Reshaping a minibinder against a chitin-binding type-3 domain-containing protein

The surface that the binder covered had two parts. One was a helical face, where leucines and alanines lay among charged side chains. The other was a neighboring patch formed mostly by loops, with valines, small polar residues and a tryptophan. The 91-residue minibinder met this surface with its first, second and fourth helices.

Target: MAAIADATDQELEQYRQAIVAEQARRDTLVTAEAKATELNTSYLAAAGVEPGQEWKQPTSAVDAYPKDWTVEHGNKTWVSLVAANVWEPSVSGWREVVAEGSTPEWVQPTGAHDAYQTGDKVMFEGDEYVSLIDANTWSPSAYPQGWELVA

Starting binder: QKLSAAIIQAILLAIIILFQITGDEDAVEQLIELLEDGDPESAREAVEIAIEMYEELLERAEGNERFRRVYRFIREDLERAEEEIDELERQ

Co-folded model of the target and the binder:
């Protein structure tokens, strides 16, 4: 990108328009996700479902789990990374909650919504790694340049 | 006159899950905007597009029952919403 001081009036308007469009897109999606979280939270509360209970397969989008909700599954605790979470923990959209100072096992992400971000730590094949990139969907063996061995 | 909150909410939830799967911000924004118009014709268009997208996901997920199970019940949610829109328009 050229420095702003060097840009023509036309290039400045193009940059401005792109920023405005991106902000509008982000506001719409953020609002929709917040609404979905509110709806699922209200439904589960009415059904007497509480955080930290055993995961049960949702049967519709309405009884899905809200973002940041916790469940038990497979003798582990999981937190939802997404709104309207219909997925089984370890398959998509959840992250294992571990004790402070511990590192969860690497789990194959299924998309951007459950990818690892810069600074996230994983255990992989007995070693600990930290992600060097955002949107990291690769294992340390598949893309070593995206991870740094810690111990 | 207008769609019930329950129908709108069911469609919205299906669209949000579609965003998680596809990451397609432009498509999802368009569907949300159709739903926000609030009229049955716009909601039907959103539902029809969403159903088509879930059908494509089912084809792509052949052999992966954990994903297909989810896609099927969400498509069923959308189909029920479509039936309710049809019923509303007959009244």
């Amino acid at each position: 990108m050229a420095a702003i001081a060097d840009a023509t009036d036309q290039e400045l308007e193009q940059y401005r328009q792109a920023i405005v469009a991106e902000q509008a897109r982000r506001d719409t999606l953020v609002t929709a996700e917040a609404k979905a979280t509110e709806l699922n939270t209200s439904y589960l509360a009415a059904a007497g479902v509480e955080p930290g209970q055993e995961w049960k397969q949702p049967t519709s989008a309405v009884d899905a789990y809200p973002k940041d909700w916790t469940v038990e599954h497979g003798n582990k605790t999981w937190v939802s990374l997404v709104a309207a979470n219909v997925w089984e923990p370890s398959v998509s959209g959840w992250r294992e909650v571990v004790a402070e100072g511990s590192t969860p096992e690497w789990v194959q992400p299924t998309g951007a919504h459950d990818a690892y971000q810069t600074g996230d730590k994983v255990m992989f094949e007995g070693d600990e790694y930290v992600s060097l990139i955002d949107a990291n969907t690769w294992s340390p063996s598949a893309y070593p340049q995206g991870w740094e061995l810690v111990a | 006159q207008k769609l019930s909150a329950a129908i709108i909410q069911a469609i919205l939830l299906a669209i949000i899950i579609l965003f998680q799967i596809t990451g397609d911000e432009d498509a999802v924004e368009q569907l949300i905007e159709l739903l926000e118009d609030g009229d049955p014709e716009s909601a039907r268009e959103a539902v029809e597009i969403a159903i088509e997208m879930y059908e494509e996901l089912l084809e792509r997920a052949e052999g992966n029952e954990r994903f297909r199970r989810v896609y099927r019940f969400i498509r069923e949610d959308l189909e029920r919403a479509e039936e309710e829109i049809d019923e509303l328009e007959r009244q």

All structures and binding effects described here were computed, and however believable, they remain unmeasured predictions. Each step made one or more swaps in the binder and was compared with the reference, the best design up to that point.

Step 1. Phe73→Leu altered a fourth-helix residue whose ring lay across the target's Pro58, Thr59, Ser60 and Val86. Predicted binding was essentially unchanged, and the starting design remained the reference. Leucine gave up Pro58 but reached the other three, so this patch apparently did not require an aromatic ring.

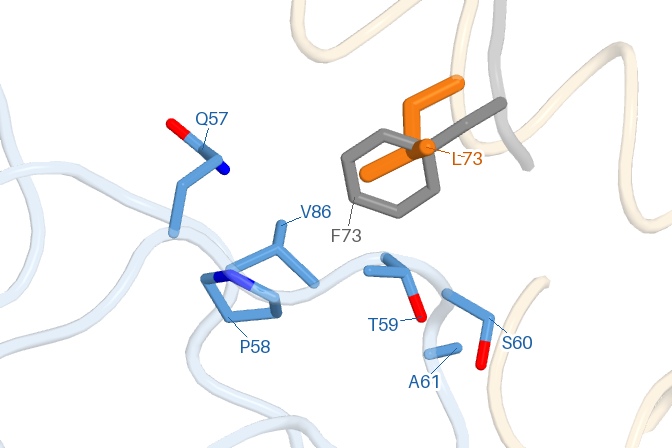
Phe73→Leu beside the target's Pro58, Thr59, Ser60 and Val86, with the old side chain gray, the new one orange and target residues blue. Here and below, any dashes link polar atoms that lie close in one sampled model; only those that persist from model to model count as bonds in the text.

Step 2. Glu25→Val removed a second-helix charge that rested against the target's Arg25 and Leu29 and lay near its like-charged Glu22. The design came out level in the prediction and was not kept. Valine retained the Arg25 and Leu29 contacts, and relieving the possible repulsion brought no evident gain.

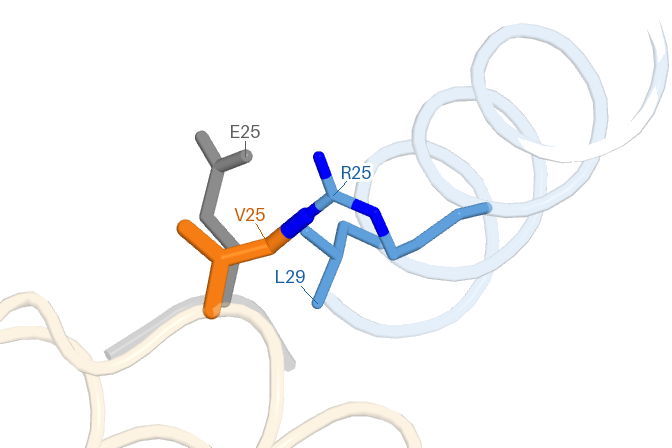
Glu25→Val with the target's Arg25 and Leu29.

Step 3. Leu12→Met/Phe19→Tyr/Glu25→Asp/Phe73→Asn involved all three contacting helices. On the target, Leu12 touched Lys35, Phe19 touched Leu29, Glu25 met Arg25 and Leu29, and Phe73 covered the Pro58 loop and Val86. The set was predicted to weaken binding and was dropped. The first three positions kept their partners, and Asp25 added a salt bridge to the target's Arg25. Asn73, however, only grazed the target's Pro58 and Thr59. Lost nonpolar coverage there was a plausible cause, though it was not tested alone.

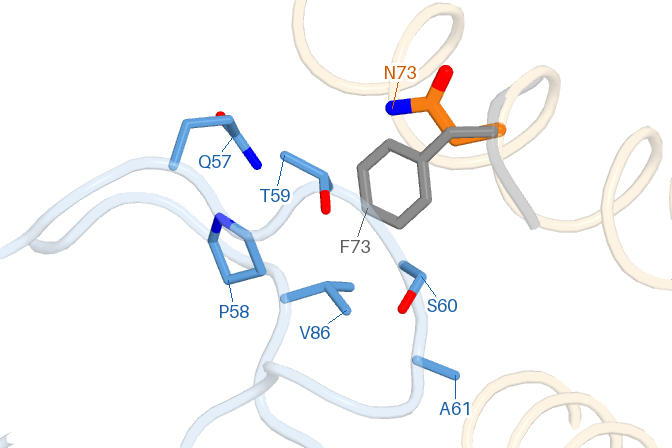
Phe73→Asn with the target's Pro58, Thr59, Ser60 and Val86.

Step 4. Gln9→Asp shortened a first-helix side chain that leaned on the target's Leu39, and made it acidic. This swap was predicted to strengthen binding, and the design became the reference. Asp9 still met Leu39 and now hydrogen-bonded to the target's Tyr43, while the binder's Asp77 gained a hydrogen bond to the target's Ser60. A carboxylate is a good partner for a tyrosine hydroxyl, which may explain the gain, although that bond did not persist in later models.

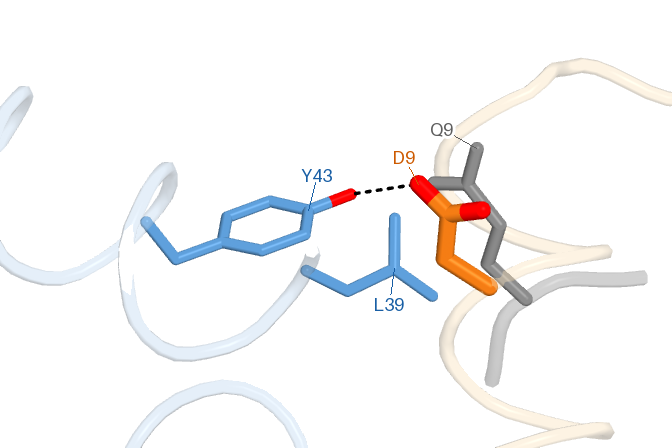
Gln9→Asp with the target's Leu39 and Tyr43.

Step 5. In Ala10→Gly/Val28→Phe/Val70→Thr, the old alanine skimmed the target's Ala61 and Val62, Val28 touched its Leu29, and Val70 sat against its Val86 and Trp87. The variant fell behind in the prediction and was discarded. Gly10 made no lasting contact, Phe28 additionally reached the target's Ala32, and Thr70 kept both neighbors. Glycine may have loosened the first helix, or threonine's hydroxyl may have suited its nonpolar surroundings poorly.

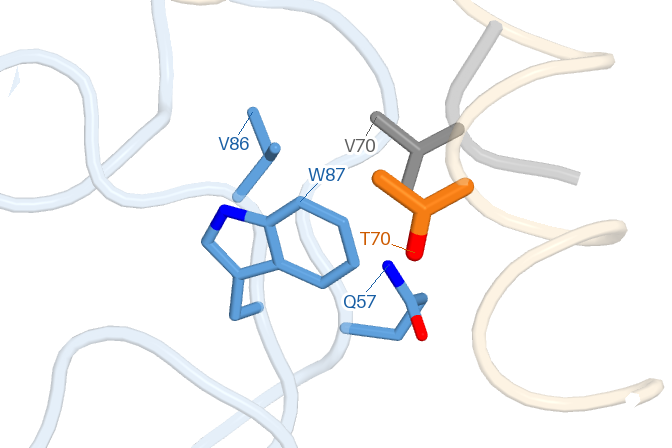
Val70→Thr with the target's Val86 and Trp87.

Step 6. Ala6→Leu/Ile17→Gln/Glu29→Trp replaced a slight contact with the target's Tyr43, an isoleucine nestled among its Ala61, Ala84 and Val86, and a glutamate against its Arg25 and Thr28. Binding was predicted to weaken, so the reference stood. Leu6 found no stable partner, and Trp29 kept the glutamate's neighbors. Gln17 hydrogen-bonded to the target's Ala84 backbone but let go of Ala61 and Val86, and the binder's Gln20 lost its bond to the target's Ala83. Putting an amide into a hydrophobic site was the likeliest cost.

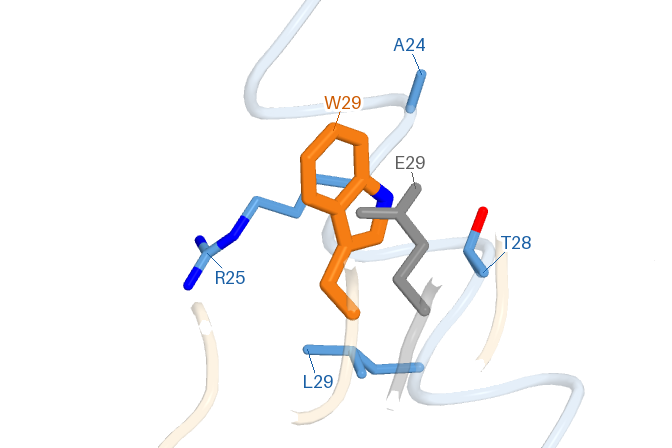
Glu29→Trp with the target's Arg25, Thr28 and Leu29.

Step 7. Next came Leu13→Ile/Glu29→Asp/Arg69→Met. Leu13 sat among the target's Ala36, Asn40, Ala61 and Val62, Glu29 met its Arg25 and Thr28, and Arg69 brushed its Gln57. The prediction showed no real difference, and nothing was carried forward. On the target, Ile13 traded Asn40 for Leu39, Asp29 kept only Arg25, and Met69 settled against Gln57. Isoleucine seemed an adequate hydrophobic stand-in at position 13.

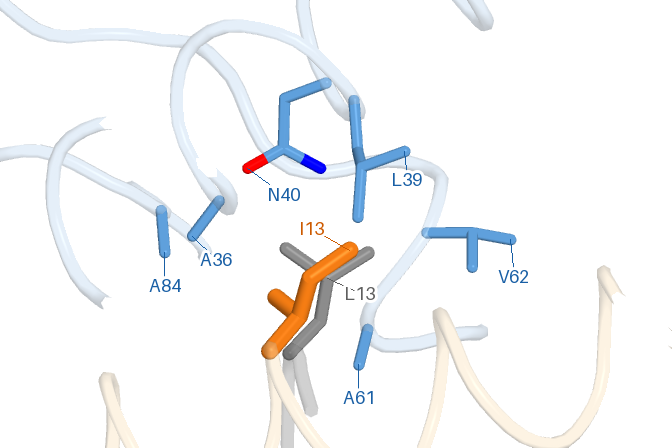
Leu13→Ile among the target's Ala36, Leu39, Asn40, Ala61 and Val62.

Step 8. Phe67→Leu took the ring from a fourth-helix residue touching the target's Trp87, Val91 and Thr110. On its own, it was predicted to weaken binding and was rejected. Leucine no longer reached Val91, and the binder's Asp9 and Asp77 each lost a hydrogen bond. New backbone bonds to the target's Ala112 and His113 did not make up the difference. Unlike position 73, this site seemed to need the breadth of a ring beside the tryptophan.

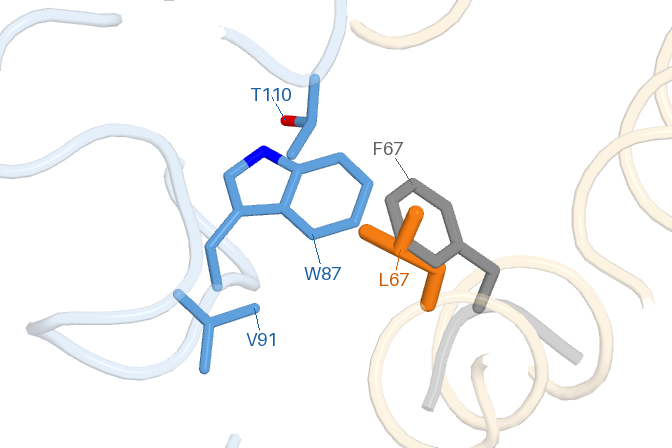
Phe67→Leu with the target's Trp87, Val91 and Thr110.

Step 9. Leu13→Ile/Glu29→Asn/Arg69→Tyr/Asp77→Glu revisited the positions of step 7 and added Asp77, which hydrogen-bonded to the target's Ser60 and Ala61 backbone. The variant tied with the reference in the prediction and was set aside. Ile13 repeated its earlier contacts, Asn29 bonded to the target's Arg25 backbone, and Tyr69 lay against its Gln57. Glu77 preserved both hydrogen bonds, suggesting that either acid could serve.

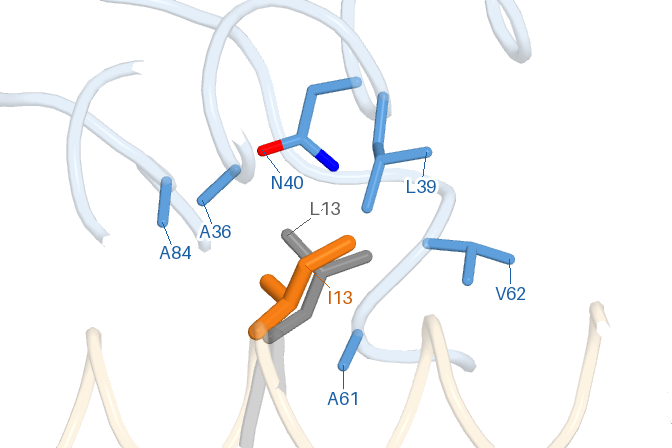
Leu13→Ile with the target's Ala36, Leu39, Ala61 and Val62.

Step 10. Ala10→Tyr/Asp26→Gln/Glu29→Trp changed the alanine near the target's Ala61 and Val62, an aspartate salt-bridged to its Arg25, and the glutamate beside its Arg25 and Thr28. Predicted binding hardly moved, leaving the reference in place. Tyr10 rested on the target's Val62 and Trp29 extended to its Leu29, while Gln26 lost the salt bridge. Either the bridge mattered little or the added packing offset its loss.

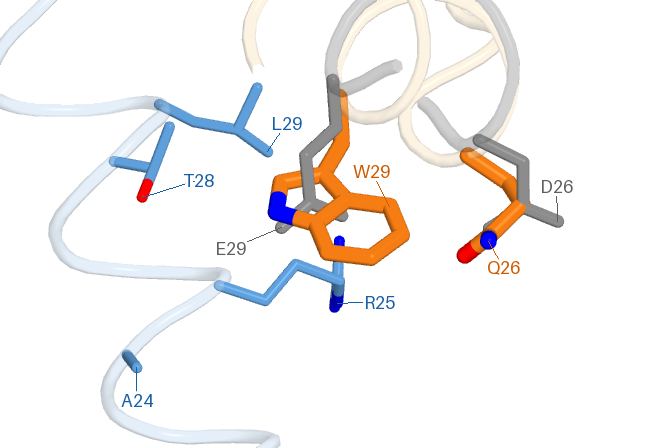
Glu29→Trp/Asp26→Gln with the target's Arg25, Thr28 and Leu29.

Step 11. Leu13→Gly/Ile16→Trp/Val28→Lys/Glu29→Asp spanned the first two helices. On the target, Leu13 bridged Ala36 and Asn40 to Ala61 and Val62, Ile16 met Ala32, Glu33 and Ala36, Val28 touched Leu29, and Glu29 touched Arg25 and Thr28. This design came out far behind in the prediction and was abandoned. It could not be placed reliably on the target, so its contacts were unknown. Emptying position 13 while crowding position 16 could have spoiled the first helix's fit.

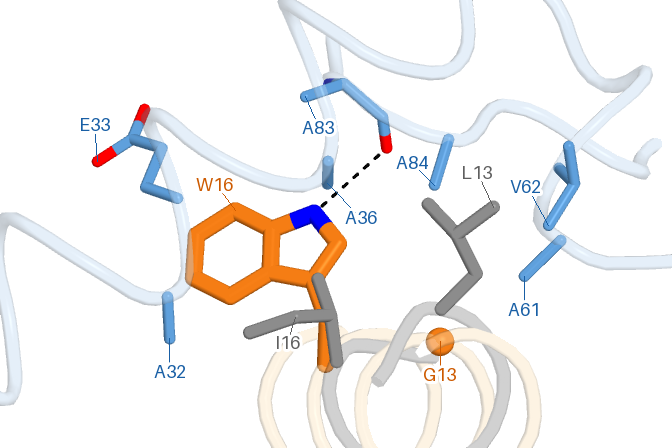
Ile16→Trp/Leu13→Gly near the target's Ala32, Glu33, Ala36, Ala61 and Val62.

Step 12. Of the residues changed by Lys2→Arg/Ile16→Val/Phe19→Lys/Arg66→Lys, Lys2 had no regular partner, Ile16 met the target's Ala32, Glu33 and Ala36, Phe19 its Leu29, and Arg66 its Val91. The combination came out ahead in the prediction and became the reference. Arg2 stayed clear of the target, and Val16 kept both alanines. Lys19 retained the Leu29 contact and formed a salt bridge with the target's Glu33, while Lys66 formed one with its Glu88. Better charge pairing or a snugger fit at position 16 may have helped, but no swap could be credited individually.

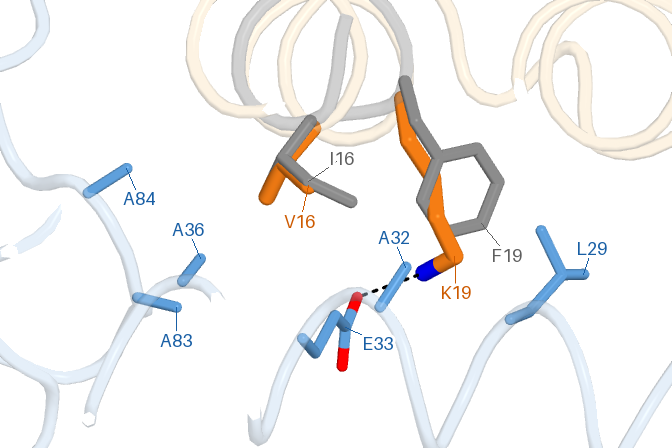
Ile16→Val/Phe19→Lys with the target's Leu29, Ala32, Glu33 and Ala36.

Step 13. Ala6→Val/Ile17→Leu/Asp77→Thr altered an alanine now out of contact, the isoleucine among the target's Ala61, Ala84 and Val86, and the aspartate bonded to its Ser60 and Ala61. The prediction put the variant behind, and it went no further. Val6 reached the target's Tyr43, but Leu17 shifted from the two alanines toward its Trp87, and Thr77 lost both hydrogen bonds. Either loss could have loosened the hold on the loops.

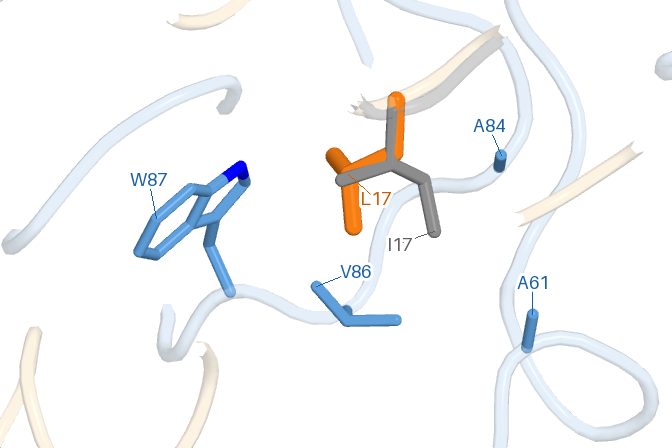
Ile17→Leu with the target's Ala61, Ala84, Val86 and Trp87.

Step 14. Asp9→Asn/Ile17→Leu/Arg69→His/Tyr71→Met changed Ile17 again, along with Asp9 against the target's Leu39, Arg69 hydrogen-bonded to its Gln57, and Tyr71 against its Trp87. The swaps were predicted to weaken binding greatly, and none was kept. On the target, Asn9 still met Leu39, but Leu17 held only Val86, His69 had no consistent partner, and Met71 left Trp87 for a glancing contact with Val86. Thinner packing around Val86 and Trp87 probably contributed, as may the undoing of the charge introduced in step 4.

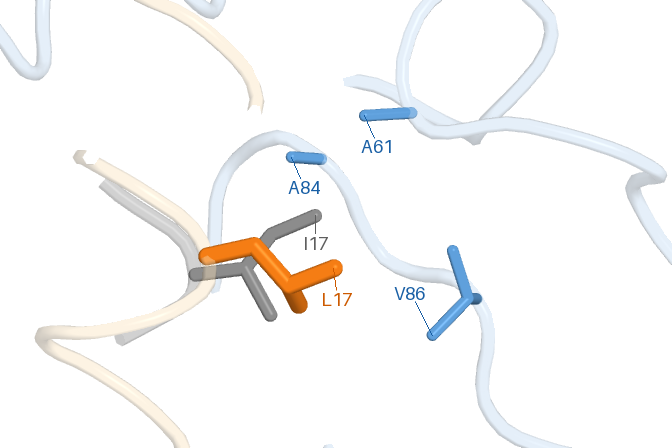
Ile17→Leu with the target's Ala61, Ala84 and Val86.

Step 15. Lys19→Glu reversed the charge of a residue that touched the target's Leu29 and formed a salt bridge with its Glu33. The two designs were about even in the prediction, so lysine stayed. Glu19 lost both contacts and sat near the like-charged Glu33. The contacts did not explain this tolerance, which argued against crediting that salt bridge for the gain in step 12.

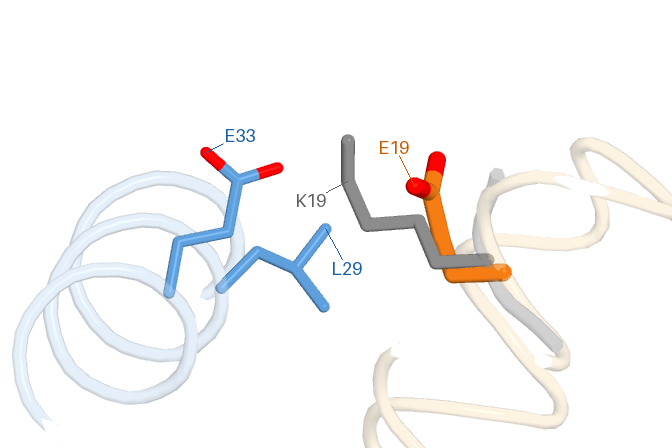
Lys19→Glu with the target's Leu29 and Glu33.

Step 16. Ala10→Leu/Ile21→Ala/Leu58→Ile changed an alanine at the fringe of the target's Val62, an isoleucine against its Trp87, and a third-helix leucine with no steady contact. Together they were predicted to strengthen binding, giving a new reference. Leu10 lightly met the target's Ser60, Ala61 and Val62, while Ala21 and Ile58 had no lasting partners. The binder's Gln20 exchanged a backbone hydrogen bond to the target's His113 for packing against it. These small shifts offered no clear explanation.

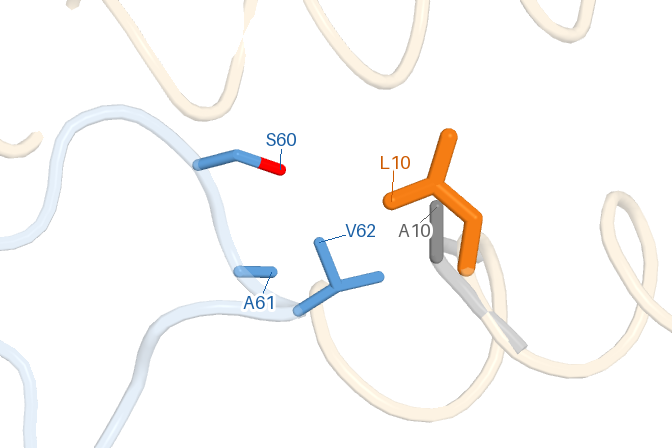
Ala10→Leu with the target's Ser60, Ala61 and Val62.

Step 17. Arg69→Gln neutralized a residue that, in this reference, only brushed the target's Gln57. Binding was predicted to stay much the same, and arginine was retained. Glutamine made an equally faint contact, consistent with a peripheral position.

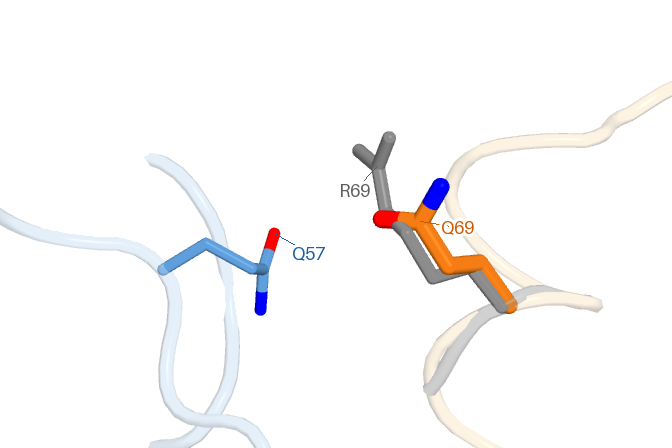
Arg69→Gln with the target's Gln57.

Step 18. Val16→Arg/Lys66→Met/Phe73→Ile replaced the valine against the target's Ala32 and Ala36, the lysine paired with its Glu88, and the ring over its Pro58 loop and Val86. A large weakening of binding was predicted, and the reference was kept. Arg16 left the target's Ala36 and paired with its Glu33, which the binder's Lys19 released. Met66 touched the target's Glu88 and Val91 without a salt bridge, and Ile73 held only its Thr59. Crowding at position 16 and lost coverage at 73 were both plausible causes.

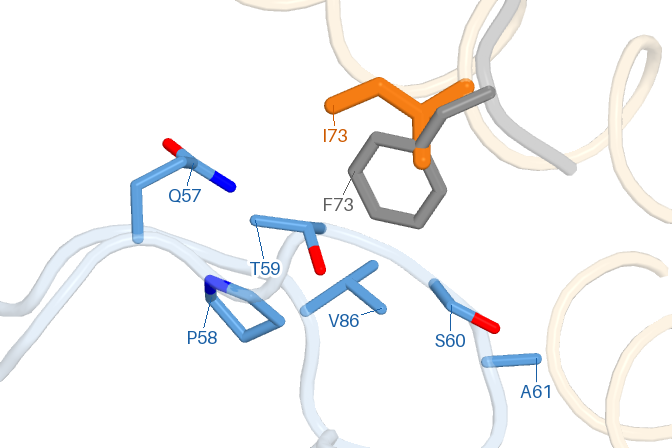
Phe73→Ile with the target's Pro58, Thr59, Ser60 and Val86.

The best design was that of step 16, carrying Lys2→Arg/Gln9→Asp/Ala10→Leu/Ile16→Val/Phe19→Lys/Ile21→Ala/Leu58→Ile/Arg66→Lys. It came out far ahead of the starting binder in the prediction, with a confidently modelled interface.

Final binder: QRLSAAIIDLILLAIVILKQATGDEDAVEQLIELLEDGDPESAREAVEIAIEMYEELIERAEGNEKFRRVYRFIREDLERAEEEIDELERQ

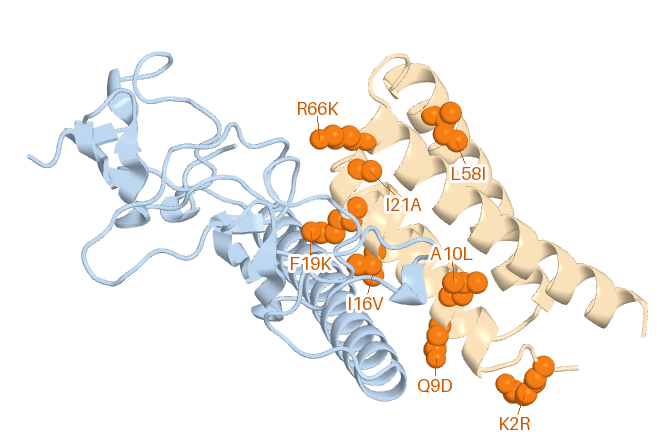
The final complex, with the target pale blue, the binder pale orange and side chains that differ from the start as orange spheres.

The predictions favored a closely fitted hydrophobic center on the binder's first helix: leucine or isoleucine at 13, a compact residue such as valine at 16 against the target's Ala32 and Ala36, and isoleucine at 17 among its Ala61, Ala84 and Val86. On the fourth helix they favored Phe67, Val70 and Tyr71 around the target's Trp87, with phenylalanine or leucine at 73.

Among polar binder residues, the predictions favored aspartate at 9 and an acid at 77 for the target's Ser60 and Ala61. Gln20, never swapped, hydrogen-bonded to the target's Ala83 and Trp87, and Lys66 paired with its Glu88. Binder positions 19, 25, 29 and 69 tolerated varied chemistry, and salt bridges alone were a poor guide to the outcome.

The clearest change to avoid was leucine in place of Phe67. Other warnings came only from combined swaps: glycine at 10 or 13, tryptophan or arginine at 16, glutamine or leucine at 17, threonine at 70 or 77, methionine at 71, and asparagine or isoleucine at 73.